Biochemist: The target is ribosomal silencing factor RsfS from Leptospira: MNPTHKQNPSTEDILRIIRDIMTDKKCEEVSILNLESVNSYLSYFVICTVNSAVQANAVAREVRKTLKEYKLSHKETDKTGTSATSGWTLLDFGEIIVHIMTPEKREYYNLDRLWRDAKRIEL

The starting minibinder is: DLLERMYKSLSPKNQKLLESFTRRLAASGKPFTDDDAKFLLYVFGGKPASYSKKERKLLKEFFKEMFEKFKAEQ

Co-folded model of the target and the binder:
Amino acid sequence: MNPTHKQNPSTEDILRIIRDIMTDKKCEEVSILNLESVNSYLSYFVICTVNSAVQANAVAREVRKTLKEYKLSHKETDKTGTSATSGWTLLDFGEIIVHIMTPEKREYYNLDRLWRDAKRIEL
Amino acid sequence: DLLERMYKSLSPKNQKLLESFTRRLAASGKPFTDDDAKFLLYVFGGKPASYSKKERKLLKEFFKEMFEKFKAEQ
Repeated sequence: MNPTHKQNPSTEDILRIIRDIMTDKKCEEVSILNLESVNSYLSYFVICTVNSAVQANAVAREVRKTLKEYKLSHKETDKTGTSATSGWTLLDFGEIIVHIMTPEKREYYNLDRLWRDAKRIEL
Repeated sequence: DLLERMYKSLSPKNQKLLESFTRRLAASGKPFTDDDAKFLLYVFGGKPASYSKKERKLLKEFFKEMFEKFKAEQ
């Protein structure tokens, strides 16, 4: 197997990397939604539930750091929803959008209800 | 014509989803926050790169106005 930072990983590879980080950080309710069938400009949401600002920050830092090794930089323009203290952190990697939410924010926005017609990806 | 351009870029189904979702937020009893505006922009407004910084501010104001309209209807 080749070193990862010198390859152009597939979208599926990136989704697996994010899922594995979330699992390692003990995130709950990790979901991957394929939105290509429900709109023309969004591709994938990766969503997890965290129970503290510390956990949210740890997940966000590791995702940004790890994906930077694959030359995927967090987009600047609207990269954040808010700080981890608000209960919702958004990371924009282009085709892949990561949502890190407290249980309260996850229920409030309820992306599962909003995008109930999206395909769910199991990796 | 920014608002019309954004709204017409949504499919009819997604226009209805934006409105029903915003009505649900307005019914929650919570005030509209900057986070809510960013959420609606990101989910419904299209990719941020499609709009200038000034345009994104205007779209956030549009979402706030929609929320306040639906809140007043209750």

Structural biologist: Every structure and outcome here comes from comparing computed models, not from measurement.

Biochemist: Binder F39 rests against target W88, Y109 and L111. Is the F39S mutant a weaker or stronger partner?

Structural biologist: Much weaker, the prediction suggests. Serine keeps W88 and Y109 but loses L111, probably being too small and polar for this hydrophobic patch.

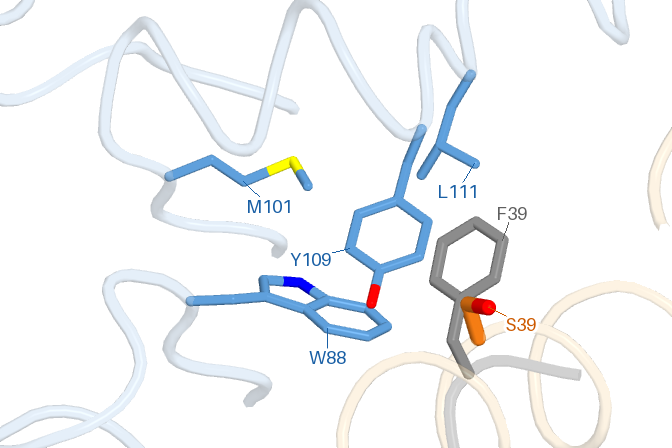
F39S, with the old side chain gray, the new one orange, and target W88, Y109 and L111 blue. Dashes in these pictures mark polar contacts in a single prediction; the text counts only contacts that most of the models share.

Biochemist: Binder D36 hydrogen-bonds to target Y109, while Y42 touches target L90 and I97 and hydrogen-bonds to D92. Does D36Y+Y42N bind more strongly than the start?

Structural biologist: No, it is predicted to be far weaker. The binder cannot be placed reliably, so its contacts are unknown and neither swap can be singled out.

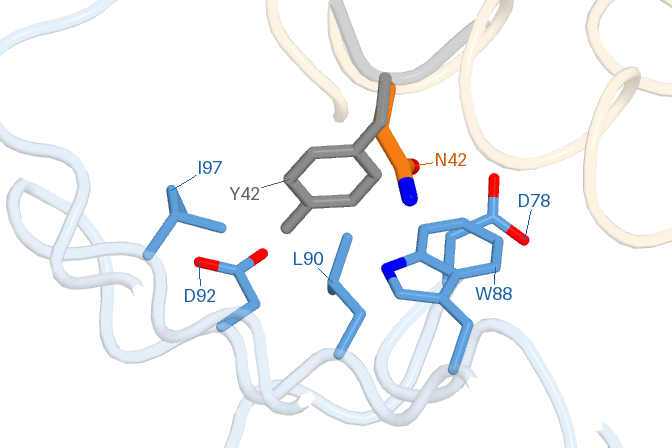
Y42N laid onto the earlier pose, near target L90, D92 and I97.

Biochemist: Binder D35 touches target W88; F44 touches target L114 and hydrogen-bonds through its backbone to target Y41. Is D35Y+F44M likely to harm binding?

Structural biologist: Yes, severe harm is expected. Tyrosine adds target G81, T82 and S86, while methionine trades both F44 contacts for target W115. That trade may contribute, though the swaps aren't separated.

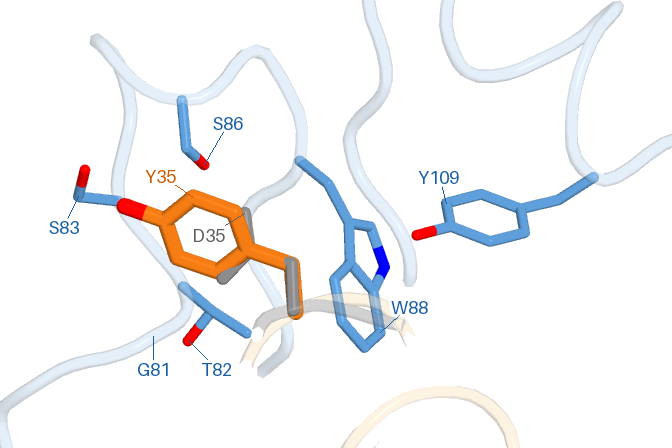
D35Y beside target G81, T82, S86 and W88.

Biochemist: Binder L17 meets target L114 and W115, and F39 the W88 patch. Would I regret ordering L17I+F39V?

Structural biologist: Probably; predicted binding gets worse. Isoleucine loses W115 and valine loses target L111, suggesting that hydrophobic side chains also need sufficient reach.

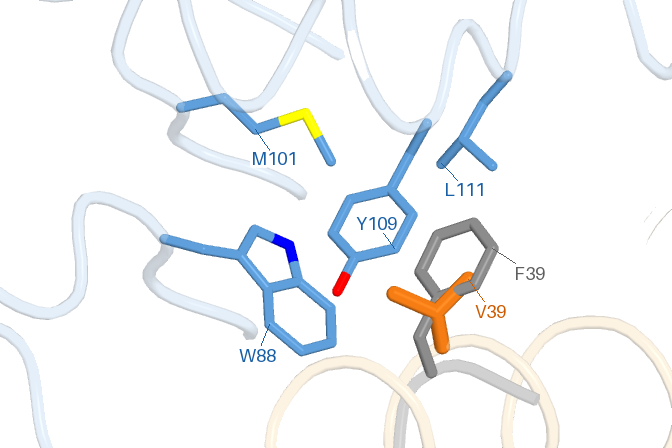
F39V among target W88, Y109 and L111.

Biochemist: Binder D36 bonds to target Y109, while binder L41 has no lasting contact. What happens to affinity with D36H+L41Y?

Structural biologist: Computed affinity falls sharply. Histidine bonds to target Y108 instead, and the new tyrosine finds no steady partner. Losing a carboxylate suited to Y109's hydroxyl may be the cost.

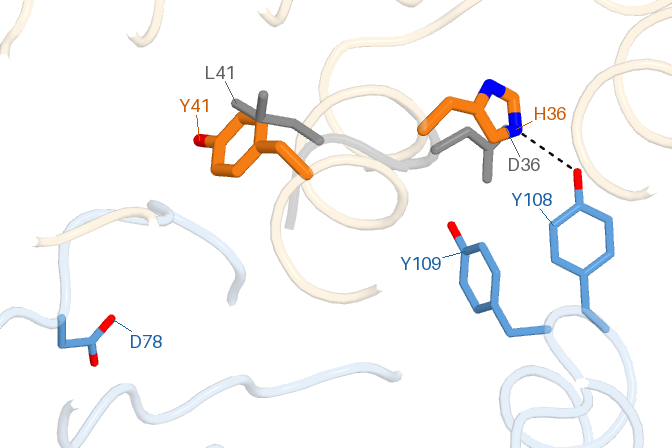
D36H+L41Y with target D78, Y108 and Y109.

Biochemist: Binder F21 lies against target Y109 and L114, and D35 against target W88. Does F21I+D35Y push affinity up or down?

Structural biologist: Far down, as modelled. Isoleucine keeps only L114, and tyrosine leaves W88 for target T80, G81 and S86. Each gives up an aromatic partner, so either could matter.

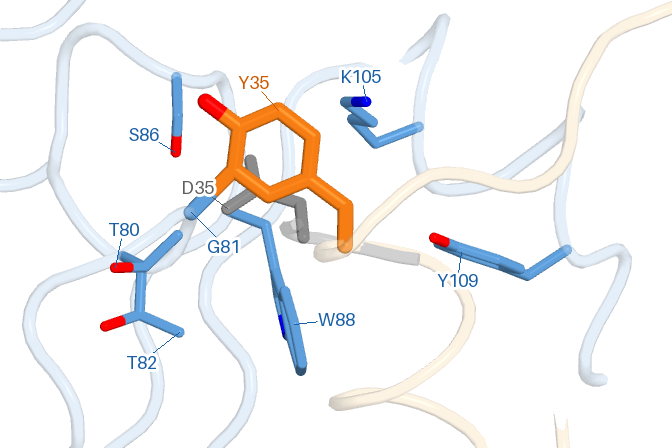
D35Y near target T80, G81, S86 and W88.

Biochemist: Binder K38 touches target W88, and G46, in a loop, grazes target Y41. Is K38T+G46V a weaker or stronger partner?

Structural biologist: Stronger, by prediction, so it becomes the working design. Threonine keeps W88 and adds target K79; valine has no steady contact. Binder D35 gains a salt bridge to K79, though binder Y42 loses its hydrogen bond. Removing a positive charge near K79 may help, but neither swap is isolated.

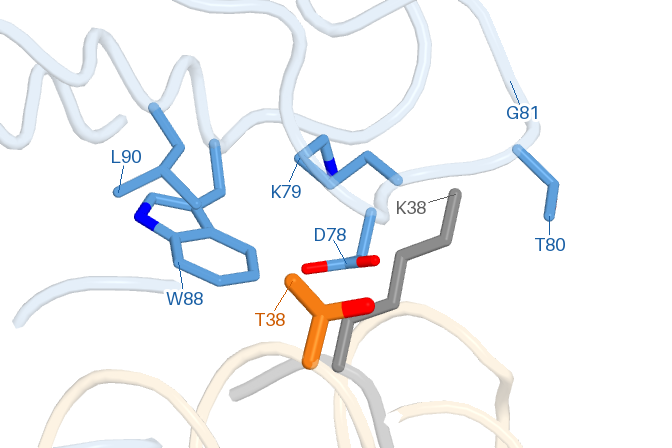
K38T beside target D78, K79 and W88.

Biochemist: Binder F21 contacts target Y109 and L114; V43 contacts target F45, L111 and W115. Does F21Y+V43L bind more strongly than the working design?

Structural biologist: No, predicted binding is weaker. Tyrosine keeps L114 and bonds to Y109's backbone, while leucine exchanges L111 for target L35. Binder N14 and F44 lose some packing, perhaps displaced by the added bulk.

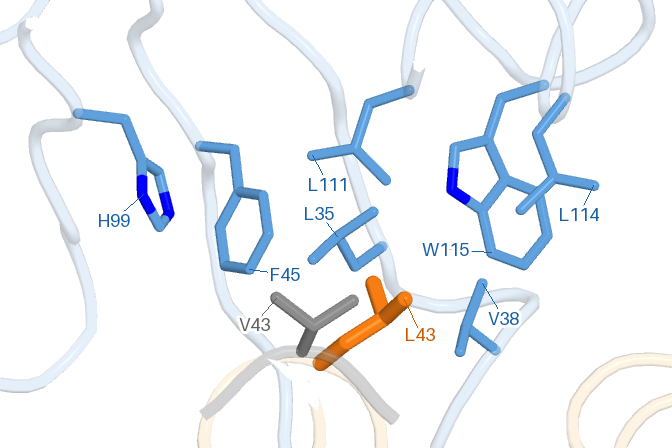
V43L among target L35, F45, L111 and W115.

Biochemist: Binder D36 bonds to target Y109, and K47 leans on target Y41. Is D36R+K47E likely to be harmful?

Structural biologist: Yes, it is predicted to be very harmful. Both swaps reverse a charge, but no dependable bound arrangement emerges to explain the loss.

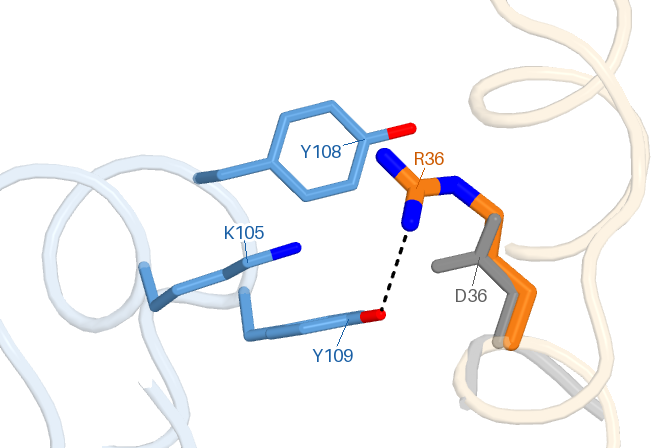
D36R with target K105, Y108 and Y109.

Biochemist: Binder N14 bonds to target V38's backbone and touches W115; K53 just brushes target E76. Would I regret ordering N14Y+K53N?

Structural biologist: Probably; modelled binding worsens. Tyrosine touches V38 without the hydrogen bond or W115 contact, and N53 has no regular partner. The small amide at 14 may fit that backbone better.

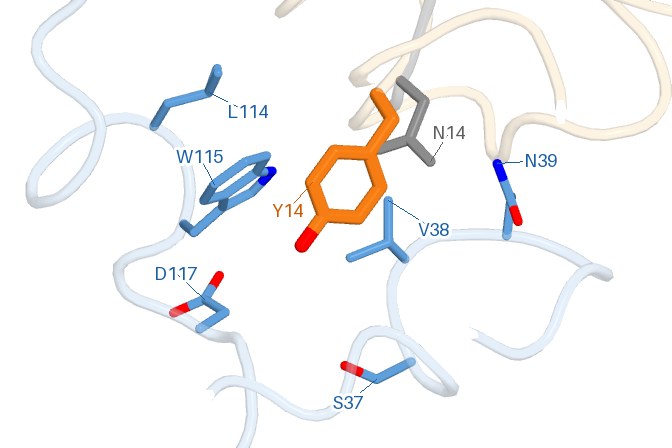
N14Y near target V38 and W115.

Biochemist: Binder N14 has those same contacts, and D35 now pairs with target K79, bonds to S86 and touches W88. What happens to affinity with N14W+D35N?

Structural biologist: Predicted affinity drops steeply. Tryptophan touches target V38 and W115, and asparagine target G81 and W88. Both hydrogen bonds and the salt bridge disappear, which packing apparently cannot offset.

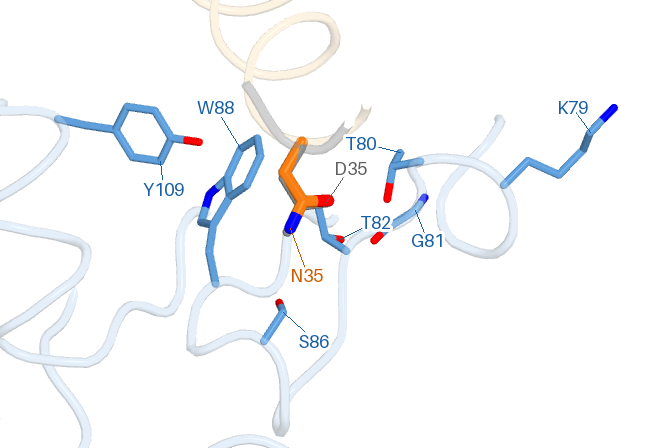
D35N beside target K79, G81, S86 and W88.

Biochemist: Binder F39 fills the target's W88 patch, and K60 bonds to target D78's backbone. Does F39A+K60R push affinity up or down?

Structural biologist: Down, by computation. Alanine keeps target W88 and Y109 but misses L111, and arginine only skims the D78 loop. Short reach at 39 is again a plausible contributor.

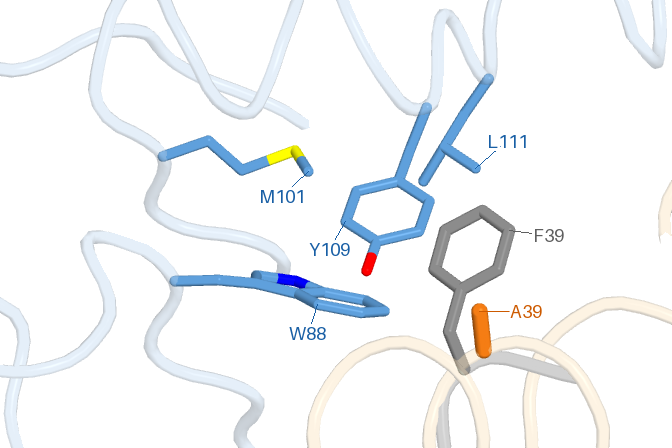
F39A among target W88, Y109 and L111.

Biochemist: Binder D34 hydrogen-bonds to target T80, and R56 forms a salt bridge with target D78. Is D34Y+R56M a weaker or stronger partner?

Structural biologist: Weaker, in the models. Neither replacement holds that loop, and binder D35 loses its bridge to target K79. The loop seems to prefer complementary charges and hydrogen bonds.

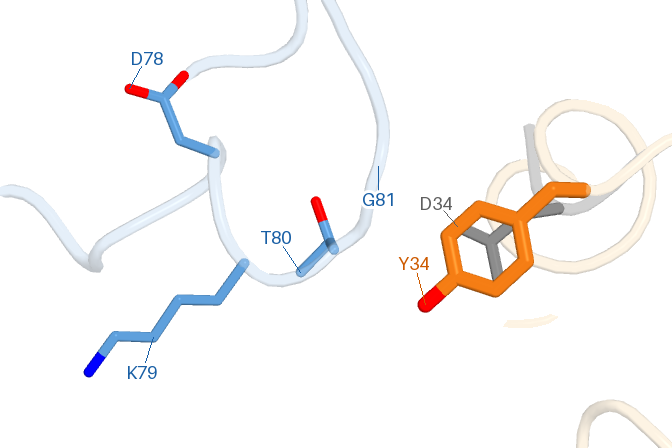
D34Y near target D78, K79 and T80.

Biochemist: Binder F39 touches target W88, Y109 and L111. Is the F39M mutant a stronger binder than the working design?

Structural biologist: Yes, it is predicted stronger and is carried forward. Methionine keeps those partners and adds target H99, while binder Y42 regains its bond to target D92. A long, flexible hydrophobic chain probably fits better than a rigid ring.

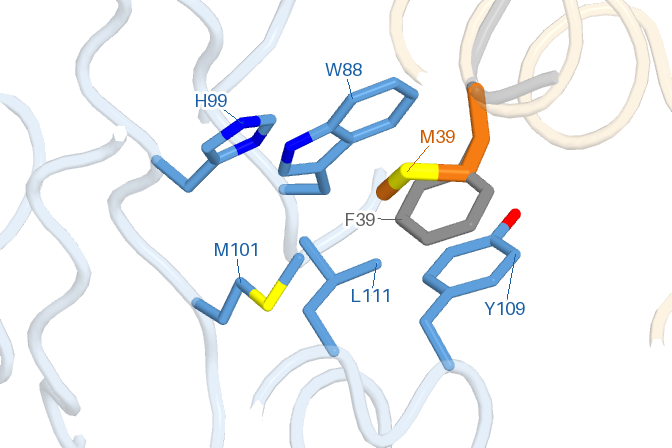
F39M among target W88, H99, Y109 and L111.

Biochemist: Binder L3, in the first helix, has no steady contact, while V43 touches target F45 and W115. Is L3P+V43N likely to harm binding?

Structural biologist: No, a benefit is expected, and both swaps join the working design. Asparagine touches target F45 and L114 and hydrogen-bonds to W115; proline has no lasting partner. That bond, presumably to the indole NH, may explain the gain, though proline could contribute.

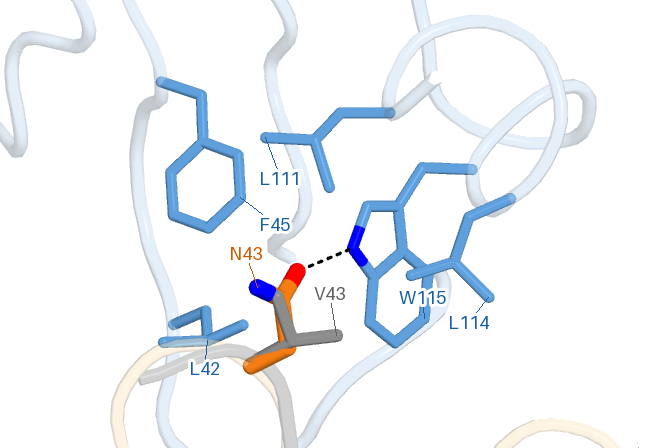
V43N beside target F45, L114 and W115.

Biochemist: Binder K47 rests on target Y41. Would I regret ordering K47R?

Structural biologist: Not really; predicted binding is about unchanged, and the working design keeps lysine. Arginine preserves the charge but only grazes Y41, suggesting that contact matters little.

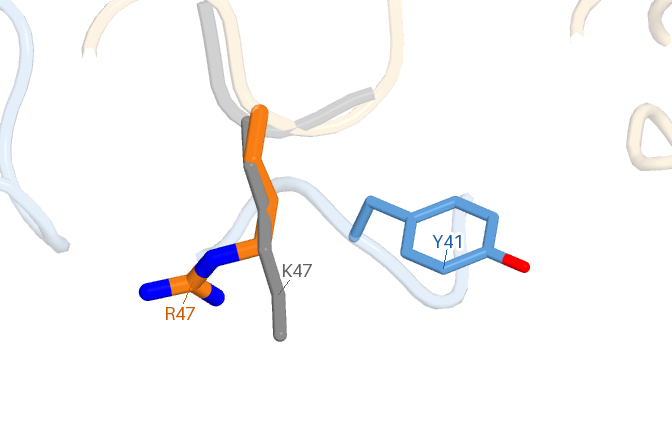
K47R beside target Y41.

Biochemist: Binder M39 touches target W88, H99, Y109 and L111; N43 meets target F45, L114 and W115. What happens to affinity with M39H+N43I?

Structural biologist: Computed affinity falls a long way. Histidine touches only target W88 and L90, and isoleucine shifts to W88 and L111. Poorer packing at 39 and the lost W115 hydrogen bond could both count.

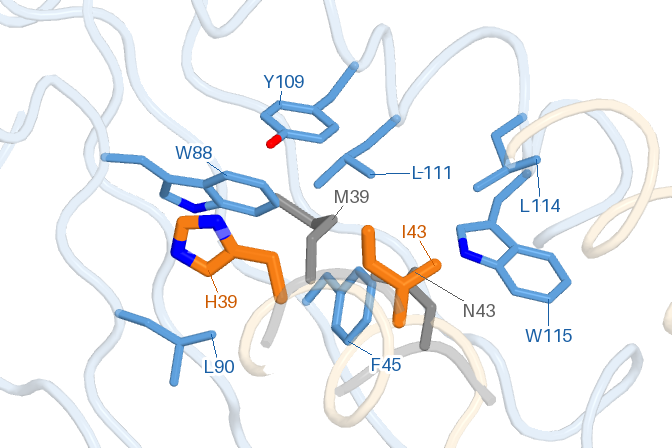
M39H+N43I with target W88, L90, L111 and W115.

Biochemist: With binder M39 in that same patch, does M39R push affinity up or down?

Structural biologist: Sharply down, the prediction says. There is no trustworthy placement to inspect, but burying a charge among hydrophobic residues is probably costly.

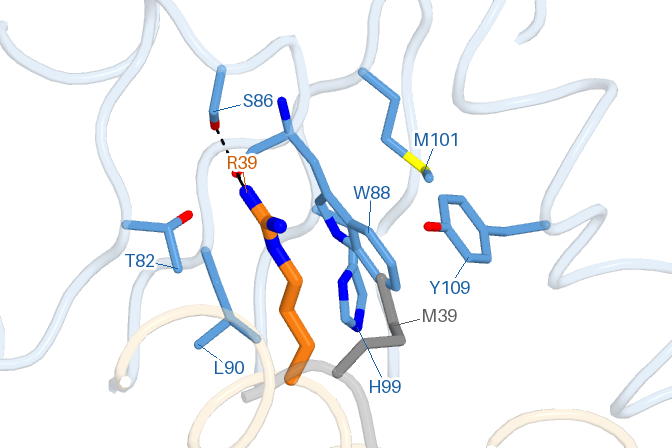
M39R with target W88, H99 and Y109.

Biochemist: Which design is best overall?

Structural biologist: The one carrying L3P+K38T+F39M+V43N+G46V, with a confidently modelled interface and far better predicted binding than the start: DLPERMYKSLSPKNQKLLESFTRRLAASGKPFTDDDATMLLYNFGVKPASYSKKERKLLKEFFKEMFEKFKAEQ

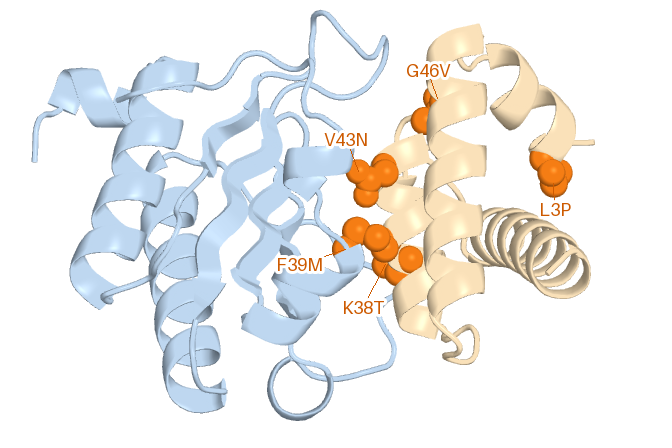
The final complex, target pale blue and binder pale orange, with side chains that differ from the start as orange spheres.

Biochemist: What does this target want from a binder?

Structural biologist: The predictions favor a third helix with a long, flexible hydrophobic residue at 39, reaching target W88, H99, Y109 and L111. The other preferences rest on paired swaps and are less certain: aspartates at 34, 35 and 36 for target T80, K79 and Y109, threonine at 38 against W88, tyrosine at 42 for L90, D92 and I97, and asparagine at 43 for W115.

In the binder's second helix, they favor N14 bonding to target V38's backbone, with L17 and F21 covering target L114. Binder R56 and K60 offer positive charge to target D78. They disfavor small, polar or charged residues at 39, bulky aromatics at 14, and replacing those aspartates.